Nanobody designs against a PqqD family protein

The target is a PqqD family protein from Bdellovibrionota, possibly a single domain of it: MNPKIKSNISWQRIEDEVLIMDTAYQKKAHSLNSTASFIWEHCNGTNSIEDIAKLLSDNYETNLAESTEDVKEVINQLKSFDLLESF

The starting binder is a nanobody, numbered sequentially rather than by an antibody scheme: QVQLVESGGGSAQPGGSLRLSCAVSGSLDNLDSVGWFRQAPGKQRELVARIYARNGDTNYADSVKGRFTISRDNGWNTVYLQSNSLKPEDSAVYYCNVIQAYAGGKIRVSYWGQGTQVTVSS

The predicted pose of the binder on its target:
Amino acid sequence: MNPKIKSNISWQRIEDEVLIMDTAYQKKAHSLNSTASFIWEHCNGTNSIEDIAKLLSDNYETNLAESTEDVKEVINQLKSFDLLESF
Amino acid sequence: QVQLVESGGGSAQPGGSLRLSCAVSGSLDNLDSVGWFRQAPGKQRELVARIYARNGDTNYADSVKGRFTISRDNGWNTVYLQSNSLKPEDSAVYYCNVIQAYAGGKIRVSYWGQGTQVTVSS
């Protein structure tokens, strides 16, 4: 289960936050805080959810269990927004 | 999905008033806030006023404090901007903005309307 950002998604990192523009539906955007941005940028099709959770716990003041729950929650939400490739 | 339609723009003389309305339709689950922004030609879009769903708190740009009031109906179906004591500097396209918050606030989804023109004669 290796989440991957859809290739047609337009996004940009501005400082510590990612902005995702959905011009197909015009006038809609997603804004990700620093931890969700980190998770997003590691959704490259080669990292498992557990890989991303470990990376998150290594780079933030959080443990692996807490990081795993955060990654799952964020990934599920990004999937519900149709921003990730099917997996 | 959320759809926003602004109305109530138009022409005013200095010192006049306009009431802007933002009609909000669609799902308002996870509503964080509704705001009014404006953009004059050649300038960046700037926040004018915002009202938060959780507690009803408001935030205003310094340039409009005491002159503009943001409010909403009970169901958040319409959000208003009462714009009093208008100045030529208030001339801009005014946009309604809805923010929904997900994943404990880690992800925010923002929707914009198409805007309504406000023109205050100089």
């Amino acid at each position: 289960m290796n989440p991957k950002i859809k290739s047609n998604i337009s996004w940009q990192r501005i400082e510590d936050e990612v902005l995702i523009m959905d011009t197909a539906y015009q006038k809609k955007a997603h804004s990700l805080n620093s931890t969700a941005s980190f998770i997003w940028e590691h959704c490259n099709g080669t990292n498992s959810i557990e890989d991303i959770a470990k990376l998150l716990s290594d780079n933030y003041e959080t443990n692996l269990a807490e990081s795993t729950e955060d990654v799952k929650e964020v990934i599920n939400q990004l999937k519900s927004f149709d921003l990730l490739e099917s997996f | 999905q959320v759809q926003l339609v602004e109305s109530g723009g138009g022409s005013a003389q200095p010192g006049g008033s306009l009431r802007l309305s933002c009609a909000v339709s669609g799902s308002l689950d996870n509503l964080d806030s509704v705001g009014w922004f404006r953009q004059a030609p050649g300038k960046q879009r700037e926040l004018v006023a915002r009202i938060y769903a959780r507690n009803g708190d408001t935030n205003y740009a310094d340039s409009v404090k005491g002159r503009f009031t943001i409010s909403r109906d009970n169901g958040w179906n319409t959000v208003y901007l009462q714009s009093n004591s208008l100045k030529p500097e208030d001339s801009a396209v005014y946009y309604c903005n809805v923010i929904q918050a997900y994943a404990g606030g880690k992800i925010r989804v923002s929707y914009w309307g198409q805007g309504t023109q406000v023109t205050v004669s100089s």

All structures and binding outcomes here are computer predictions, not measurements.

Design 1, p.Tyr102Gly/p.Ser110Glu/p.Tyr111Thr in the binder's CDR3, is a predicted regression from the starting design. Tyr102 lies against the target's helical Gln77 and Phe81, whereas glycine only grazes Gln77. Glu110 keeps the backbone hydrogen bond to target Ala29, and Thr111 stays against target Lys28, adding a hydrogen bond. Lost aromatic cover over Phe81 is a plausible cost, though no replacement is isolated.

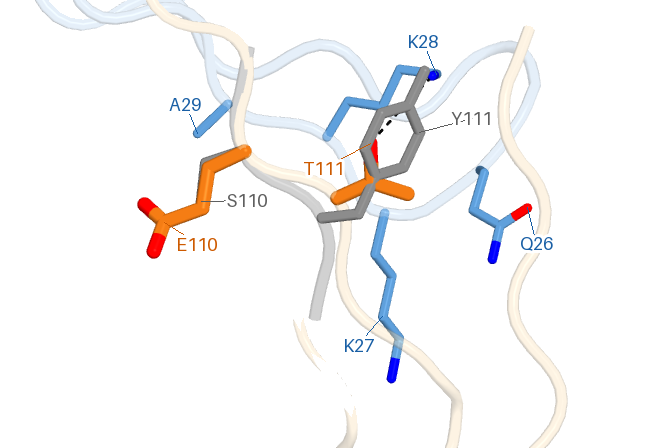
The p.Ser110Glu and p.Tyr111Thr sites near target Lys27, Lys28 and Ala29, with old side chains gray, new ones orange and target residues blue. Throughout, dashed lines are the polar contacts of just the one model drawn; some don't hold up in repeat predictions, and the text doesn't count them.

With p.Val109His in CDR3, predicted binding falls sharply. Valine rests against target Lys28, His30 and Phe81, where strand meets helix. The histidine variant cannot be placed reliably, which suggests that this site tolerates a larger, polar ring poorly.

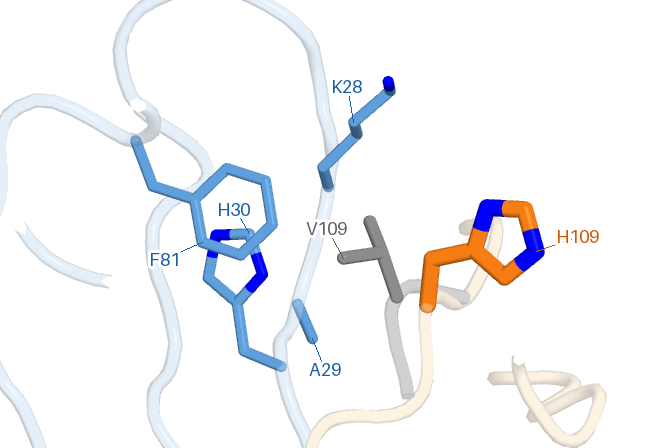
The p.Val109His site with target Lys28, His30 and Phe81.

Variant p.Ile107Arg/p.Arg108Ile, in CDR3, shows a large loss in predicted affinity. Binder Ile107 sits among target Leu32, Val74, Gln77 and Leu78, while Arg108 forms a salt bridge with target Glu17 and hydrogen bonds with Ser31. No dependable pose emerges after the swap. It probably puts charge into a greasy pocket while removing a polar partner next door.

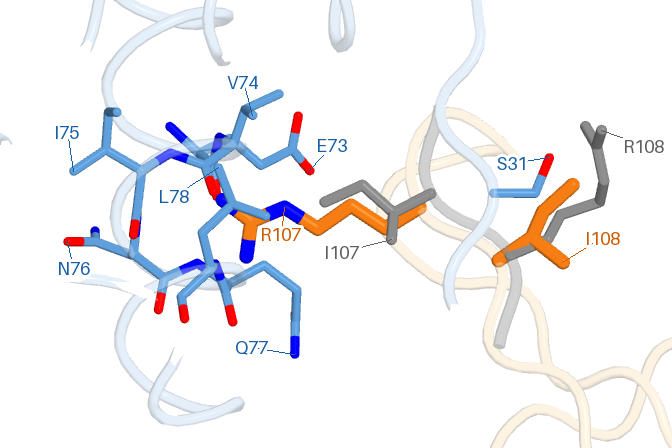
The p.Ile107Arg/p.Arg108Ile variant laid onto the earlier pose, near target Ser31, Val74, Gln77 and Leu78.

After p.Ile107Tyr, predicted binding improves. Tyrosine keeps isoleucine's contacts with target Leu32, Gln77 and Leu78, gives up Val74, and reaches Phe81 and His30, hydrogen bonding to the latter. The ring appears to fill the hydrophobic pocket while finding a polar partner at its edge. This design becomes the running best.

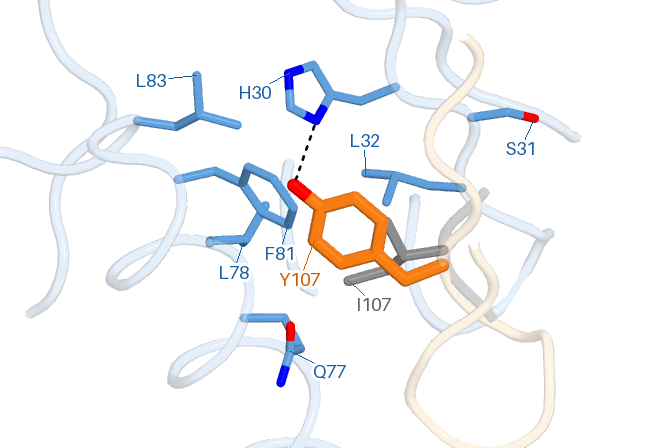
The p.Ile107Tyr site with target His30, Leu32, Gln77, Leu78 and Phe81.

Design 5, p.Arg108Asn/p.Ser110Gly, is a large predicted regression from the running best. Both binder positions keep their backbone hydrogen bonds, to target Ser31 and Ala29 respectively. The pose shifts, however: binder Tyr102 leaves target Gln77, and framework Trp112 loses its backbone bond to target Lys27. Glycine's flexibility may loosen this strand-like pairing.

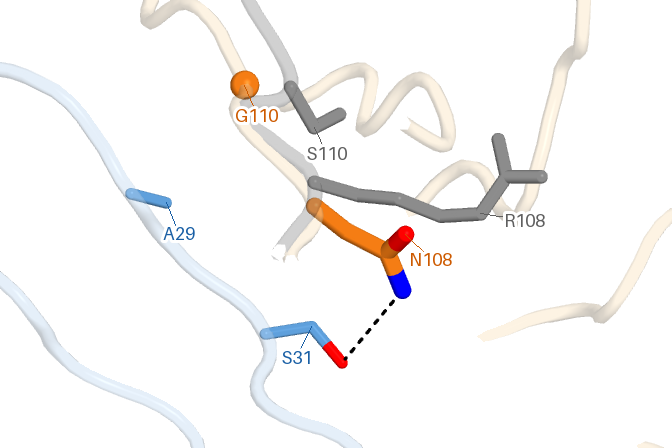
The p.Arg108Asn and p.Ser110Gly sites with target Ala29 and Ser31.

With p.Lys106Met/p.Arg108Asn/p.Ser110Gly in place, predicted binding drops steeply. In CDR3, methionine trades lysine's salt bridge with target Asp70 for contacts along Thr35, Asp70, Glu73 and Val74, keeping the backbone bond to Asn33. The pose again shifts, and the wider contact does not rescue the other two replacements.

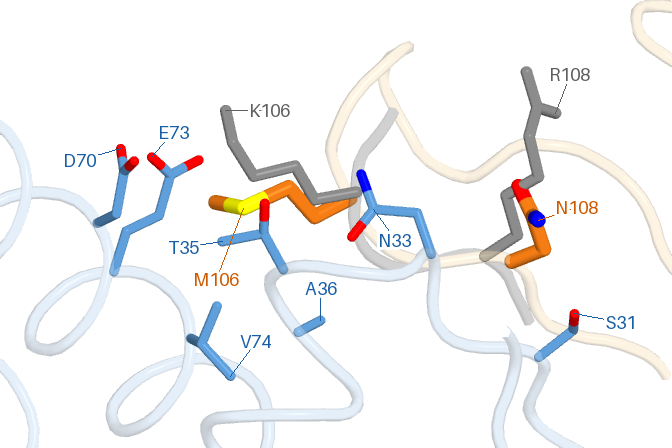
The p.Lys106Met and p.Arg108Asn sites with target Ser31, Asn33, Asp70, Glu73 and Val74.

Variant p.Lys106Met/p.Tyr107Ile/p.Ser110Gly shows a loss in predicted affinity. Met106 again gives up the salt bridge, and Ile107 touches the same pocket residues as tyrosine without the hydrogen bond to target His30. In a shifted pose, binder framework Phe37 gains target Leu19 and Met21, while Tyr102 loses Gln77 and Phe81. The cost cannot be assigned to one replacement.

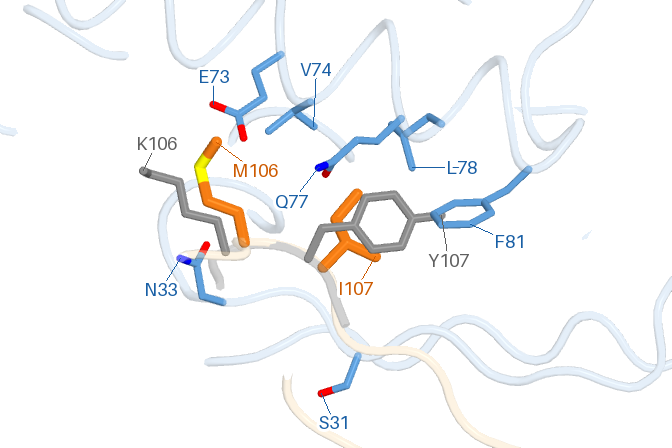
The p.Tyr107Ile and p.Lys106Met sites with target Asn33, Glu73, Gln77, Leu78 and Phe81.

After p.Tyr107Leu/p.Ser110Arg/p.Tyr111Trp, predicted binding deteriorates. Leucine occupies the pocket and touches target Val74, but loses His30 entirely. Arg110 adds a hydrogen bond to target Ser31, and Trp111 lies against Lys28 as tyrosine does. The missing His30 interaction may outweigh the additions.

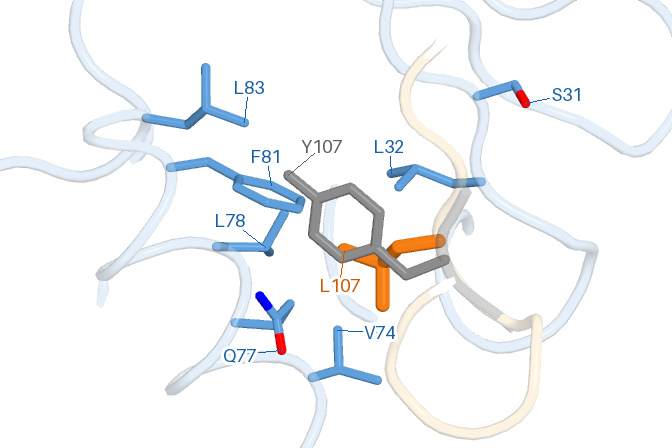
The p.Tyr107Leu site with target Leu32, Val74, Gln77, Leu78 and Phe81.

Design 9, p.Ser110Gly alone, is a large predicted regression from the running best. Serine's link to target Ala29 runs through the backbone, which glycine could also supply, yet the variant finds no reliable pose. Contacts do not explain this; extra backbone freedom may be costly alongside the binder's Tyr107 and Arg108.

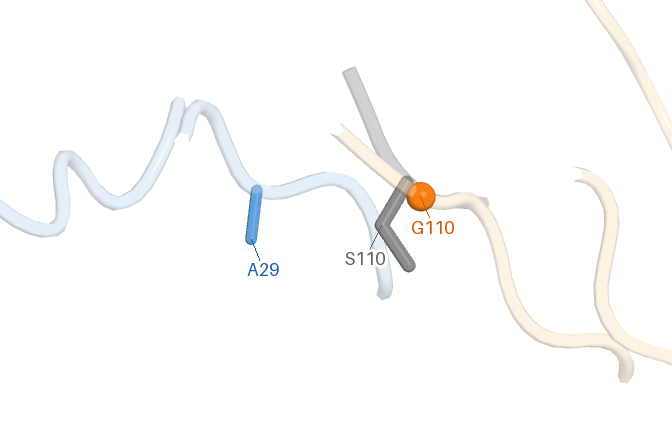
The p.Ser110Gly variant laid onto the earlier pose, beside target Ala29.

With p.Tyr102Arg/p.Tyr107Trp/p.Val109Lys in place, predicted binding falls sharply. All three original side chains touch target Phe81, and the variant's placement is uncertain. Two positive charges and a bulkier ring plausibly disrupt this hydrophobic cluster, and Val109 gives way to lysine right beside the target's own Lys28.

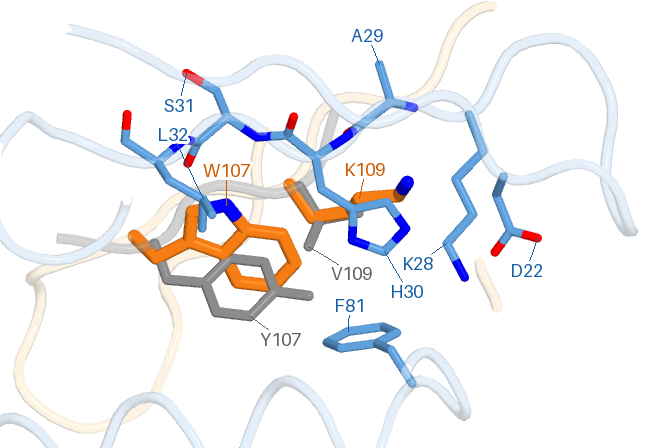
The p.Tyr107Trp and p.Val109Lys replacements laid onto the earlier pose, near target Lys28, His30, Leu32 and Phe81.

Variant p.Tyr102Ile/p.Ala103Val/p.Tyr111Gly, all in CDR3, shows a large loss in predicted affinity. It removes the rings lying against target Gln77, Phe81 and Lys28, and enlarges an alanine that only brushes Glu73 and Val74. No trustworthy complex results, perhaps because both flanks of the loop lose support.

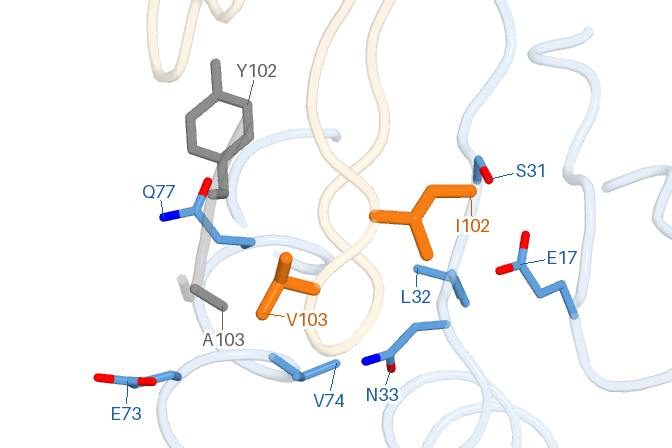
The p.Tyr102Ile and p.Ala103Val replacements laid onto the earlier pose, near target Glu73, Val74 and Gln77.

After p.Tyr102Ile/p.Val109Ile/p.Ser110Gly, predicted binding deteriorates greatly. The binder adopts a different pose, with Gly110 bonding to target Ser31 instead of Ala29. Ile109 moves from target Lys28 toward Leu32 and Gln77, and Ile102 trades Phe81 for Glu73 and Val74. The strand pairing seems to have slipped out of register.

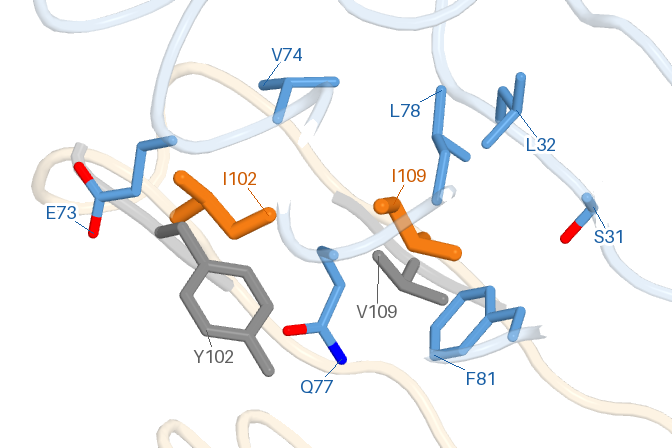
The p.Val109Ile and p.Tyr102Ile sites, with the old binder laid onto the new pose, near target Leu32, Val74, Gln77 and Phe81.

Design 13, p.Tyr107Ile/p.Arg108Asn/p.Ser110Gly, is a predicted improvement and becomes the running best. Ile107 fills the pocket without tyrosine's hydrogen bond. Asn108 keeps the backbone pairing with target Ser31 and adds hydrogen bonds to Ser31 and His30, while Gly110 holds Ala29. The pose shifts, bringing binder framework Phe37, Gln44 and Arg45 against target Met21, Ser10 and Thr23, respectively.

Only position 107 separates this from design 5, so isoleucine is favored over tyrosine in this setting, reversing the earlier preference. The smaller side chain may let the loop settle into the shifted pose.

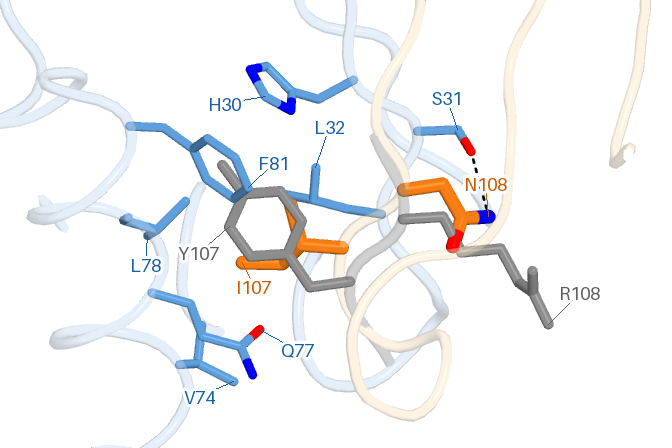
The p.Tyr107Ile and p.Arg108Asn sites with target His30, Ser31, Leu32, Leu78 and Phe81.

With p.Tyr102Phe/p.Gly105Arg in CDR3, predicted binding stays about level. Phe102 lacks tyrosine's steady contact with target Phe81. Gly105 only skims target Asn33, and arginine likewise just skims Gln77 and Phe81. Both positions seem peripheral in this pose, and the running best is unchanged.

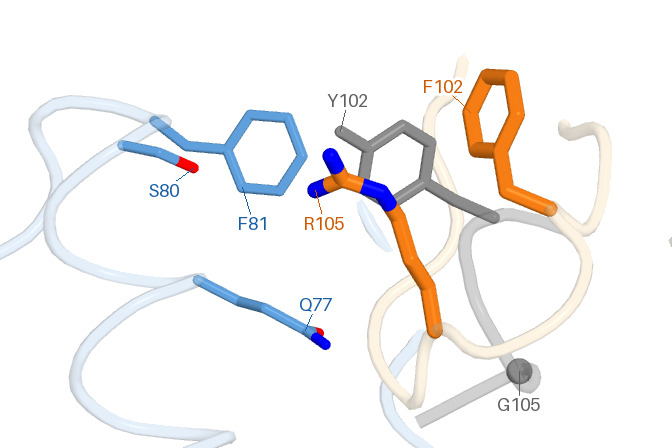
The p.Gly105Arg and p.Tyr102Phe sites, with the old binder laid onto the new pose, near target Gln77, Ser80 and Phe81.

Variant p.Asp32Ser/p.Asn108Thr shows essentially no change in predicted affinity. In CDR1, serine loses aspartate's faint contact with target Ser31. Thr108 retains only the backbone pairing with Ser31, while binder Tyr102 gains a hydrogen bond to target Glu17. Asparagine's extra bonds therefore look dispensable or compensated. Neither replacement is carried forward.

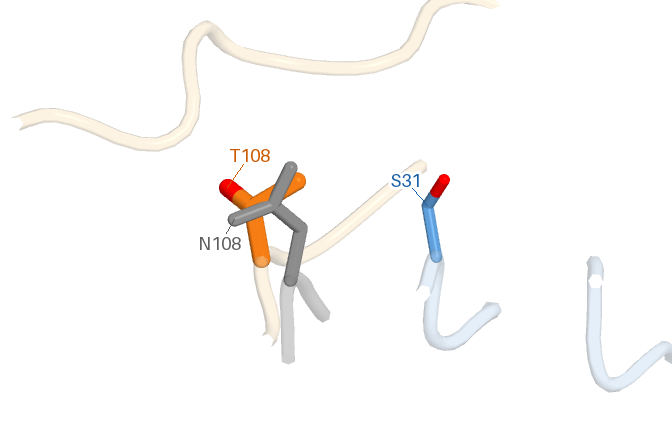
The p.Asn108Thr site with target Ser31.

After p.Arg50Met/p.Lys106Gln, predicted binding improves, giving a new running best. In CDR2, methionine keeps arginine's contact with target Leu19 but drops its salt bridge to Glu17. Gln106 keeps the backbone bond to target Asn33 and drops the salt bridges to Asp70 and Glu73. Elsewhere, binder Asp32 gains a hydrogen bond to target Ser31, and Trp112 one to the backbone of target Asp22. Exposed salt bridges often contribute little, and methionine may suit the hydrophobic Leu19, but the two replacements are not separated.

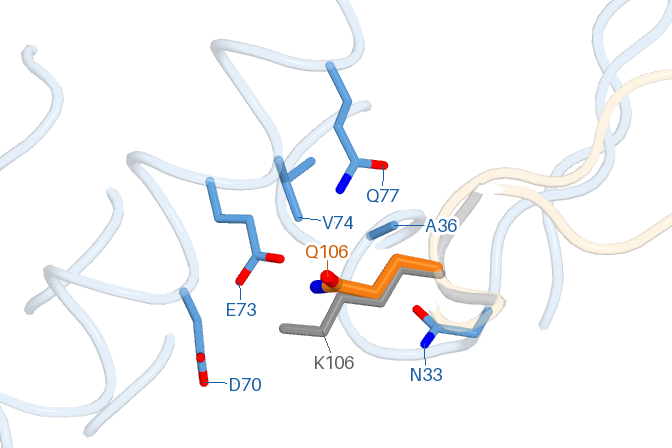
The p.Lys106Gln site with target Asn33, Asp70 and Glu73.

Design 17, p.Arg54Tyr/p.Val109Asp, is a large predicted regression from the running best. In CDR2, Arg54 hardly reaches target Glu17, and tyrosine makes no stable contact. Asp109 gains a salt bridge with target Lys28 and a hydrogen bond to His30, but loses Phe81. The cost of partly burying a charge in valine's place probably exceeds those gains.

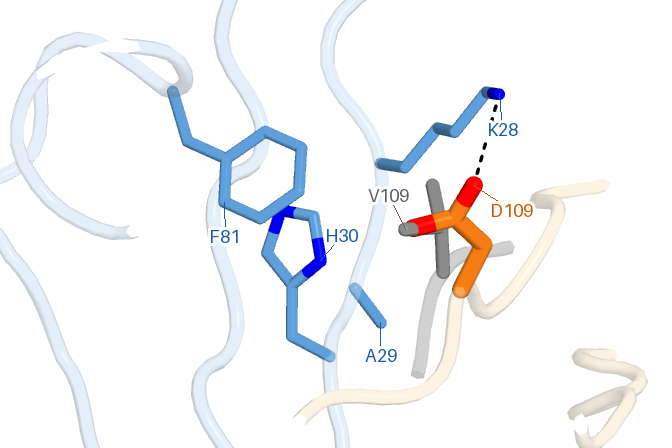
The p.Val109Asp site with target Lys28, His30 and Phe81.

With p.Ala103Ser/p.Ile107Leu/p.Gly110Phe in place, predicted binding falls steeply. Beforehand, Ala103 grazes target Gln77, Ile107 fills the pocket and Gly110 pairs with Ala29. The variant has no dependable pose, so contacts cannot identify the cause. Phenylalanine may crowd the strand pairing, or leucine may fit the pocket less well.

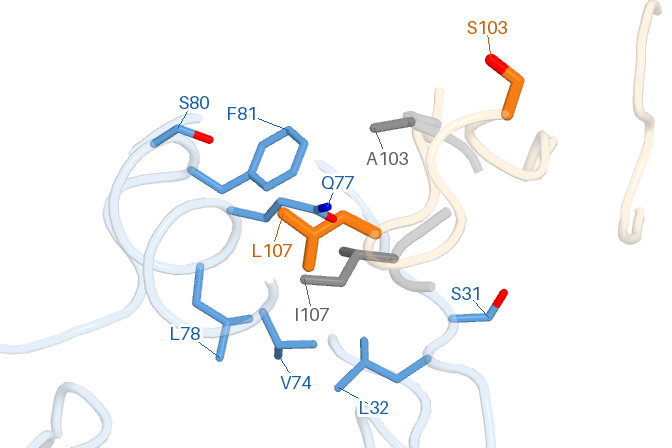
The p.Ile107Leu and p.Ala103Ser replacements laid onto the earlier pose, near target Leu32, Gln77, Leu78 and Phe81.

The overall best is design 16, which differs from the start by p.Arg50Met/p.Lys106Gln/p.Arg108Asn/p.Ser110Gly. Its predicted binding is far better than the starting design's, and its interface is modelled with confidence.

Its sequence is: QVQLVESGGGSAQPGGSLRLSCAVSGSLDNLDSVGWFRQAPGKQRELVAMIYARNGDTNYADSVKGRFTISRDNGWNTVYLQSNSLKPEDSAVYYCNVIQAYAGGQINVGYWGQGTQVTVSS

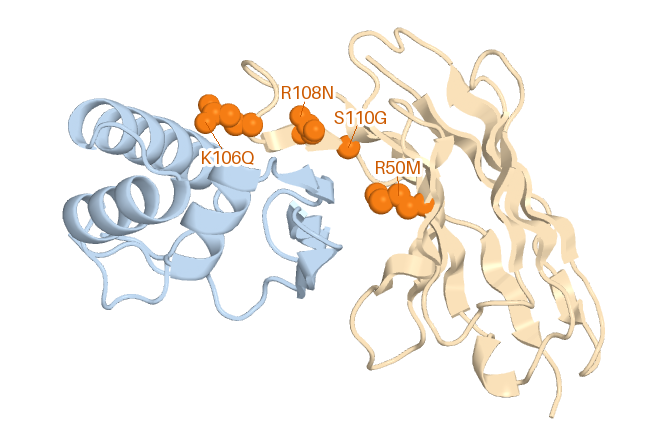
The whole final complex, target pale blue and binder pale orange, with side chains that differ from the start as orange spheres.

The predictions favor a binder whose CDR3 runs alongside the target's strand, with backbone hydrogen bonds from positions 106, 108 and 110 to target Asn33, Ser31 and Ala29. Between these, two hydrophobic side chains carry the interface. Position 107 fills the pocket of target His30, Leu32, Gln77, Leu78 and Phe81, with tyrosine preferred alongside Arg108 and Ser110, and isoleucine alongside Asn108 and Gly110. Position 109 favors compact valine against target Lys28, His30 and Phe81.

In the best design, a small polar residue suits position 108, with asparagine and threonine both workable, and neutral glutamine serves at 106. Binder Tyr111 and Trp112 cover the area around target Lys28, while Phe37, Leu47 and Met50 give target Leu19 and Met21 a hydrophobic surface. Tyr102 touches target Phe81, though that contact appears less important in the final pose.

The predictions argue against charge at 107 or 109, histidine at 109, and choosing residues merely to add salt bridges. They also argue against taking Gly110 on its own: it fares well only with Ile107 and a small polar residue at 108, so these positions are best chosen together.